Design review of a minibinder against a Paenibacillus DUF3885 protein

An arginine that follows two aspartates in a loop is the most distinctive residue of this largely acidic site on the target, a DUF3885 domain-containing protein from Paenibacillus. All structures and outcomes here are computed, not measured, and real binding may differ.

Target sequence: MNITDYLNAKFPGLSLEPPLFYGWKTAIRFELGDPELFGIDGEHYLERVYVRAAELFKALHHPEDDIVLVADAFFTKVSKGQAHKLNLYQRYIKNKKILRHIRMEMIPDDSDESDDASIDPPWYIHRYWLACKTGEIKYMPLIQAICNQDMALRPKMKHRVFFINLTQGTIFHIYDDRGCDVISVTPDTLREVYKKYNGWILEHDREAIDRVFNGKAE

Starting design, 66 residues: MKLIIEPDKNKDFSRQAFKLFKKLSKVNPEVKKMSPSEFKQMIKEILYKKYGREFKGYNGFKVRIE

That arginine, target R178, initially meets binder Y48, F55, Y58 and N59. The binder's helix 1 lies against target F74, D109 and W123, and its helix 3 against target F38, D150 and M151. Each candidate changes the current lead, at first the starting design, and is judged against it.

Candidate 1. Upon D12N+K23R, the complex is predicted to form far less readily. In the lead, loop residue D12 rests on target P18, and K23 in helix 1 on target D120. The variant cannot be placed reliably on the target, so its contacts cannot explain why two conservative changes cost so much.

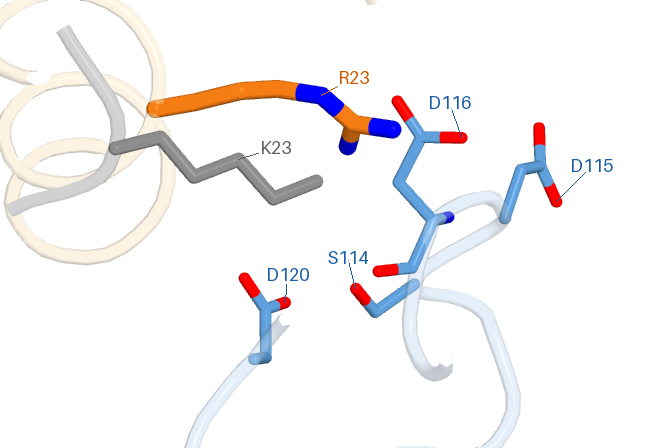
K23R is overlaid on the earlier pose near target D116 and D120, with the old side chain gray, the new one orange and target residues blue. These views use one predicted model apiece and draw its polar contacts as dashes; the text follows the consensus of the predictions, so the two can differ.

Candidate 2. For the L3I+F55W+N59P variant, predicted binding persists about unchanged. Position 3, in strand 1, stays off the interface. W55 in helix 4 still leans on target R178 but loses its backbone hydrogen bond. Proline at loop position 59 lacks asparagine's amide and drops the hydrogen bond to target R29. A new salt bridge from binder D12 to target R160 may compensate. The changes are not kept.

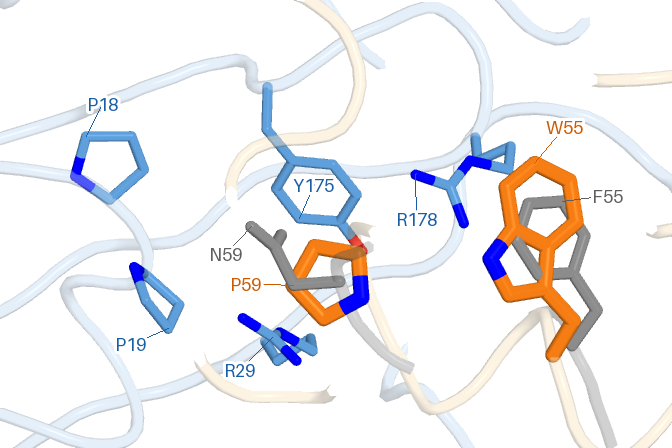
N59P and F55W are shown with target P19, R29 and R178.

Candidate 3. Once D8Y+N59S is introduced, the design is predicted to bind more tightly. Position 8, in strand 1, has no lasting target contact either way. The smaller S59 gives up target P19 and R29 but keeps its backbone bond to R178. Binder Y58 now lies against target P18 and P19, and G57 replaces F55 in bonding to R178, while binder K9 and D12 lose their packing. The loop may settle better, though neither change is isolated. This becomes the current lead.

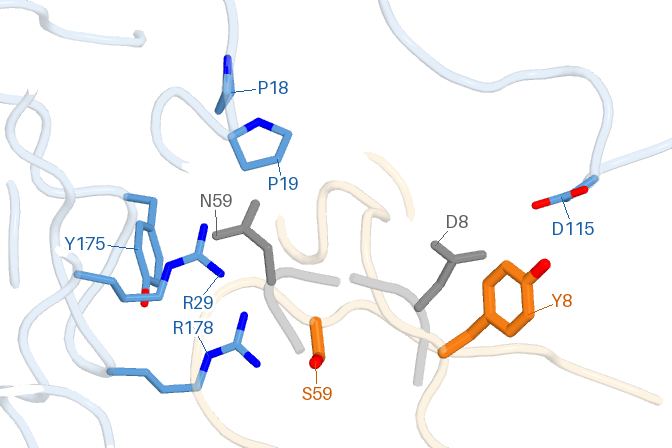
N59S and D8Y are shown with target P18, P19, R29 and R178.

Candidate 4. Upon R15Q+K19F+K40R, the complex is expected to form much less readily. In helix 1, Q15 touches target F74 and W123 but loses arginine's salt bridge to D109, while F19 extends its packing from target W123 to T76 and P121. R40 in helix 3 preserves the bridge to target D150. Removing two positive charges beside an acidic loop plausibly outweighs the added packing.

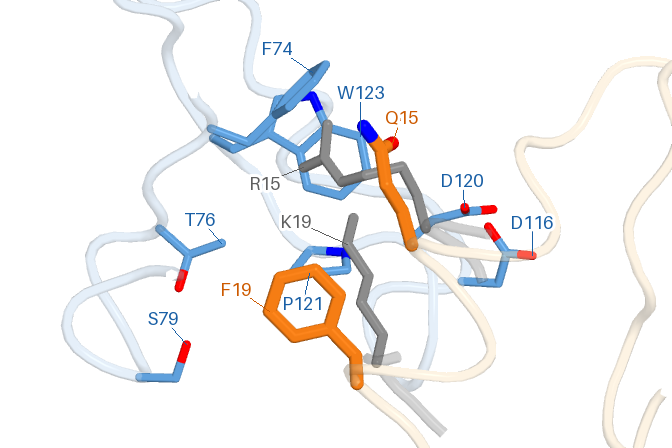
K19F and R15Q are shown with target F74, T76, P121 and W123.

Candidate 5. For the K44I+G52M variant, modelled binding deteriorates sharply. K44 in helix 3 lies against target F38 and pairs with D177, and isoleucine retains only the packing. Loop position 52 has no steady contact before or after. The binder shifts, and its F13, S14 and Q41 lose contacts with target D150 and A152. The missing charge is the likelier cause, although replacing a glycine could also strain the loop.

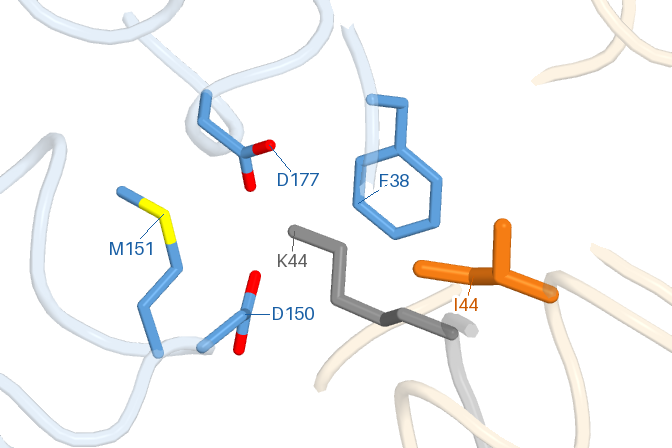
K44I is shown with target F38, D150 and D177.

Candidate 6. Once K11R+F18K+E45F is introduced, predicted binding is neither tighter nor weaker. Loop residue R11 keeps the salt bridge to target D112 and adds a bond to its backbone. In helix 3, F45 covers target G39 as well as F38, but binder positions 18 and 19 both leave target W123. Gains and losses may cancel, and the lead stands.

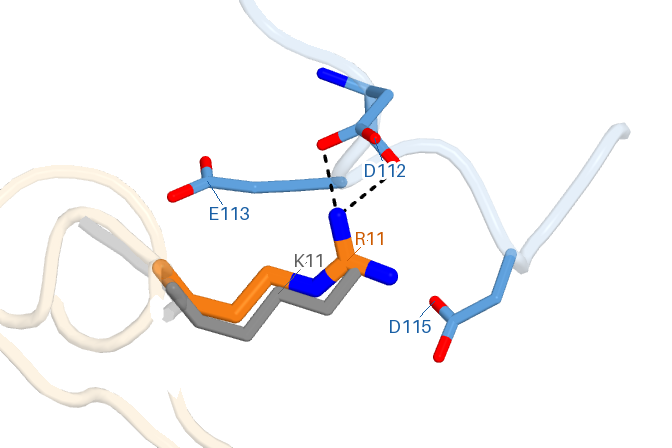
K11R is shown with target D112, E113 and D115.

Candidate 7. Upon S14D+R15E+K19E, the complex is predicted to form far less readily. The lead's S14 hydrogen-bonds to target D150, R15 pairs with target D109, and K19 rests on target W123. No dependable pose emerges for the variant. Three new carboxylates on helix 1 are probably repelled by this acidic surface.

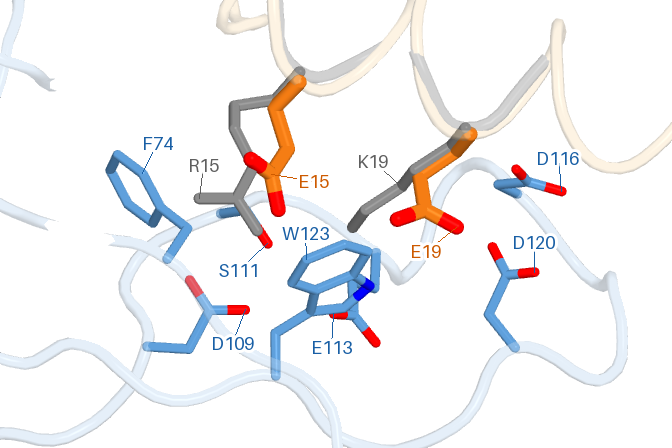
R15E and K19E are overlaid on the earlier pose near target F74, D109 and W123.

Candidate 8. For the L3F+K56A variant, computed binding stays about the same. Position 3 again makes no steady contact. In helix 4, lysine's packing against target L202 gives way to a backbone hydrogen bond from A56 to target Y175. Binder K9 and K11 pick up target Y22 and E17, but the G57 and Y58 contacts gained in candidate 3 disappear. The trade looks even and is not kept.

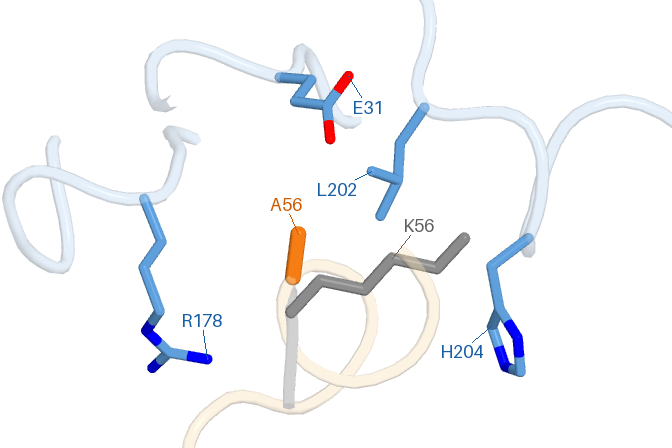
K56A is shown with target E31, R178, L202 and H204.

Candidate 9. Once K11R+K40I is introduced, the design is expected to bind more weakly. R11 moves its salt bridge from target D112 to D115. I40 still touches target D150 but cannot pair with its charge, and binder F13 and Q41 lose contacts on the same loop. New contacts from binder D12 and F13 apparently fall short. Since K11R was tolerated in candidate 6, K40I is the stronger suspect.

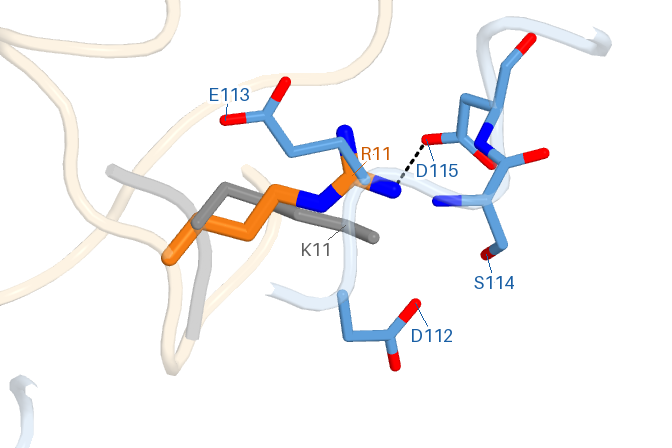
K11R is shown with target D112, S114 and D115.

Candidate 10. Upon K40L+E45P+Y58F, the modelled complex forms much less readily. In the lead, K40 pairs with target D150, E45 meets target F38, and Y58 lies on target P18, P19 and Y175. The variant's placement is too uncertain to read. Leucine removes a charge, proline may disrupt helix 3, and phenylalanine lacks a hydroxyl, so any of them could contribute.

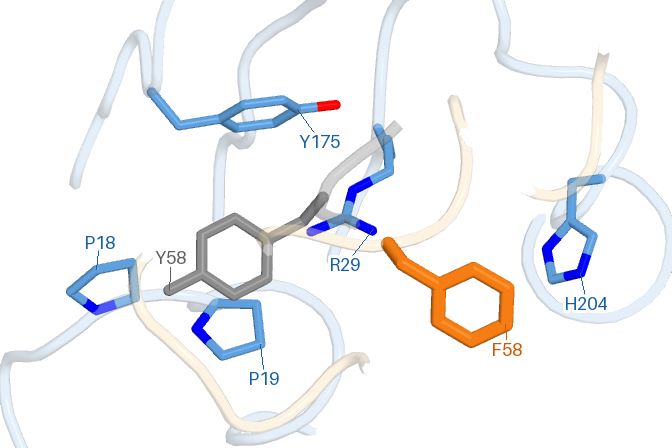
Y58F is shown with target P18, P19 and Y175.

Candidate 11. For the F18K+K56A+K62R variant, predicted binding improves. K18 exchanges packing on target W123 for a hydrogen bond to H84, A56 again bonds to target Y175, and position 62 in strand 2 stays off the interface. Binder K44 gains a bridge to target D176, and Y48 and R53 reach target Y45 and E31, while binder K19, G57 and Y58 lose contacts. F18K and K56A each appeared in a neutral candidate, so the benefit may depend on the combination. All three changes enter the current lead.

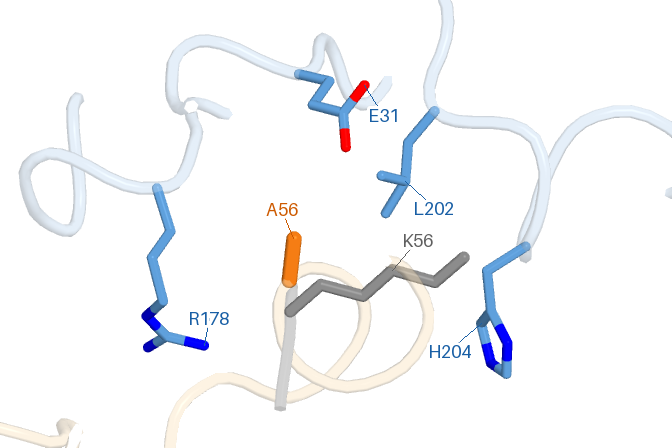
K56A is shown beside target E31, R178, L202 and H204.

Candidate 12. Once K19L+E54V is introduced, the design becomes a much weaker binder in the prediction. K19 only grazes target S111, D115 and D120, while E54 in helix 4 hydrogen-bonds to target H204. The variant adopts a different pose, with L19 on target V78 and P121 and V54 on target Y22. Losing these polar groups may remove what helps orient the binder.

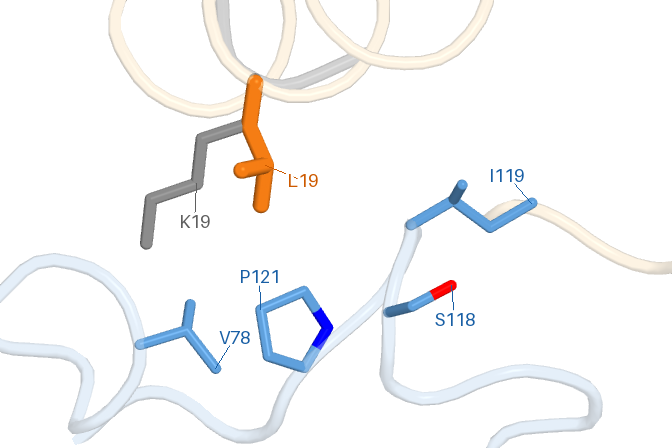
K19L is shown near target V78 and P121, with the old binder overlaid on the new pose.

Candidate 13. Upon N10E+K11R+K23E, the complex is expected to form far less readily. Loop position 10 loses its hydrogen bond to target D112, position 11 leaves target E17 and D110 and merely brushes S111, and position 23 loses target D116 and I119. Salt bridges from binder R15 to target D110 and from K44 to target D150 also go. Repulsion between the new glutamates and the acidic loop is a reasonable explanation.

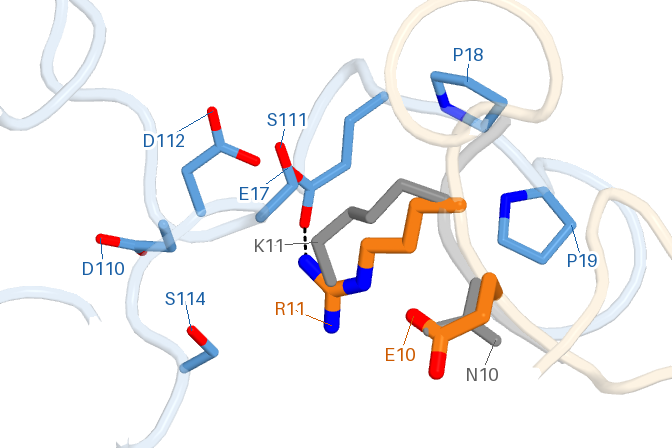
K11R and N10E are shown with target E17, D110, S111 and D112.

Candidate 14. For the N10P variant, predicted binding deteriorates. Proline gives up asparagine's hydrogen bond to target D112 and only skims P19. Binder K18, Y48 and E54 also lose contacts, with target H84, Y45 and H204, although D12 gains target P18. This single change suggests that the loop benefits from a polar side chain or a less constrained backbone.

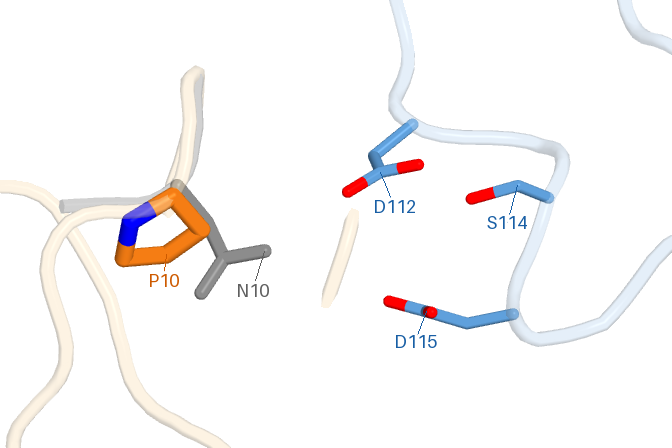
N10P is shown with target D112, S114 and D115.

Candidate 15. Once K22D+S37K+E45D is introduced, computed binding becomes far weaker. D22 in helix 1 forfeits lysine's salt bridge to target D120. In helix 3, S37 hydrogen-bonds to target K156 and the M151 backbone, whereas K37 loses both bonds and brings positive charge near target R154 and K156. D45 still touches target F38. Mismatched charge at positions 22 and 37 probably contributes.

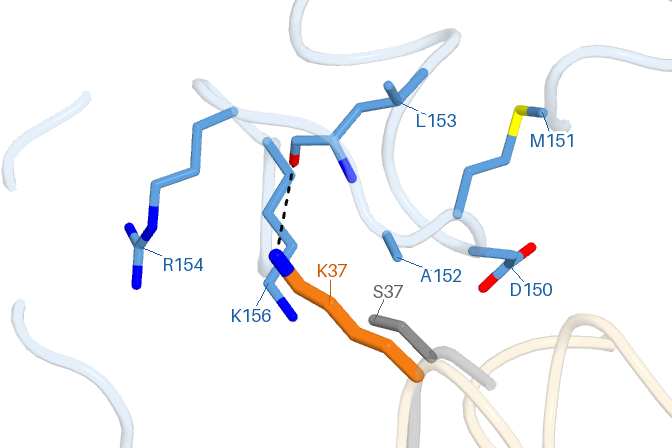
S37K is shown with target M151, A152, R154 and K156.

Candidate 16. Upon E45F, the complex is predicted to form more readily. Glutamate meets only target F38, whereas the aromatic ring covers both F38 and G39, a nonpolar patch that likely suits it better. Binder K18 loses its bond to target H84. The change is isolated here, so its benefit in candidate 6 may have been masked by the accompanying changes or the different lead. It is carried forward.

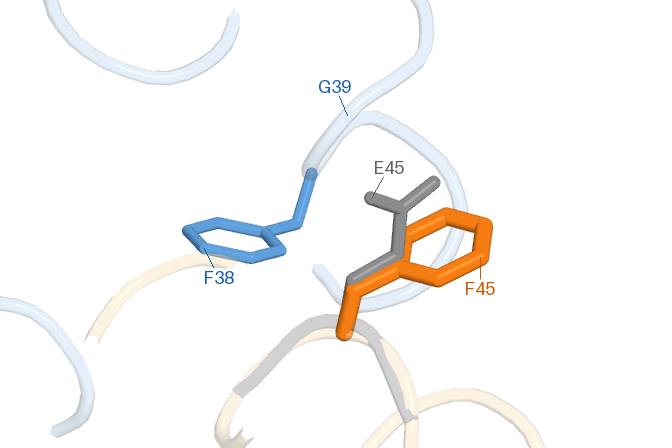
E45F is shown with target F38 and G39.

Candidate 17. For the N10P+D12N+K22L variant, modelled binding deteriorates greatly. Position 10 loses a faint contact with target D112, and neutral N12 cannot keep the salt bridge to target R160. Position 22 has no steady contact in either design, and binder K44 loses target D176. N10P hurts alone and D12N also features in candidate 1, so both are suspects.

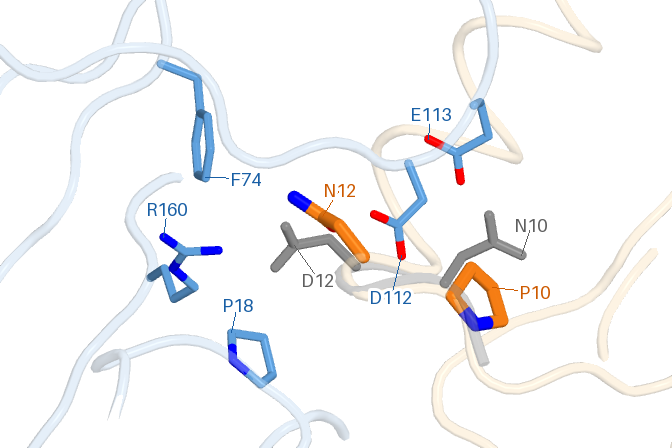
N10P and D12N are shown with target P18, D112 and R160.

The best design is candidate 16, which carries D8Y+F18K+E45F+K56A+N59S+K62R and is predicted to bind far better than the start.

Final sequence: MKLIIEPYKNKDFSRQAKKLFKKLSKVNPEVKKMSPSEFKQMIKFILYKKYGREFAGYSGFRVRIE

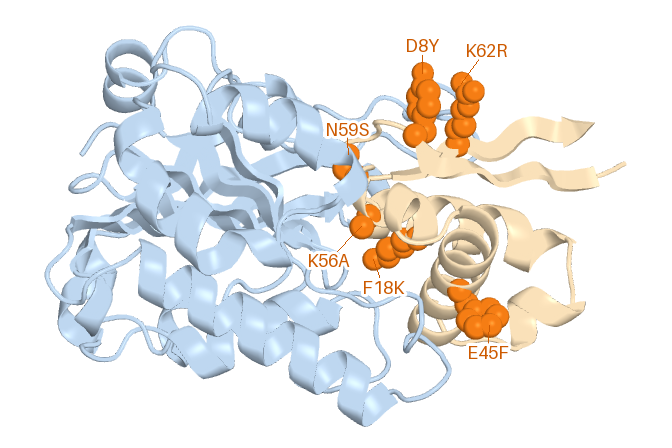
The final complex is shown with the target pale blue, the binder pale orange and side chains that differ from the start as orange spheres.

The predictions favor a binder that matches charge locally. Binder R15 pairs with target D109 and D110, K40 with target D150, and K44 with target D150, D176 and D177, while K11 reaches target D112. The target's basic spots call for something else, namely an aspartate at binder position 12 facing R160 and a small hydrogen-bonding serine at 37 facing K156. Most of these preferences are inferred from grouped changes.

Aromatic packing and hydrogen bonds carry the rest of the interface. Phenylalanine at binder position 45, over target F38 and G39, has the most direct support. Beside it, binder Y48 spans target P35, F38, Y45 and R178, while binder F13 and S14 hold target D150. Binder residues 55 to 58 bond through their backbone to target R29, Y175 and R178, an arrangement compatible with small side chains at 56 and 59.

The predictions disfavor proline at binder position 10. With less certainty about the individual changes, they also argue against new acids on helix 1 or the loop before it, neutral residues at 12, 15, 40 or 44, lysine at 37, proline within helix 3, and nonpolar replacements at 19 and 54.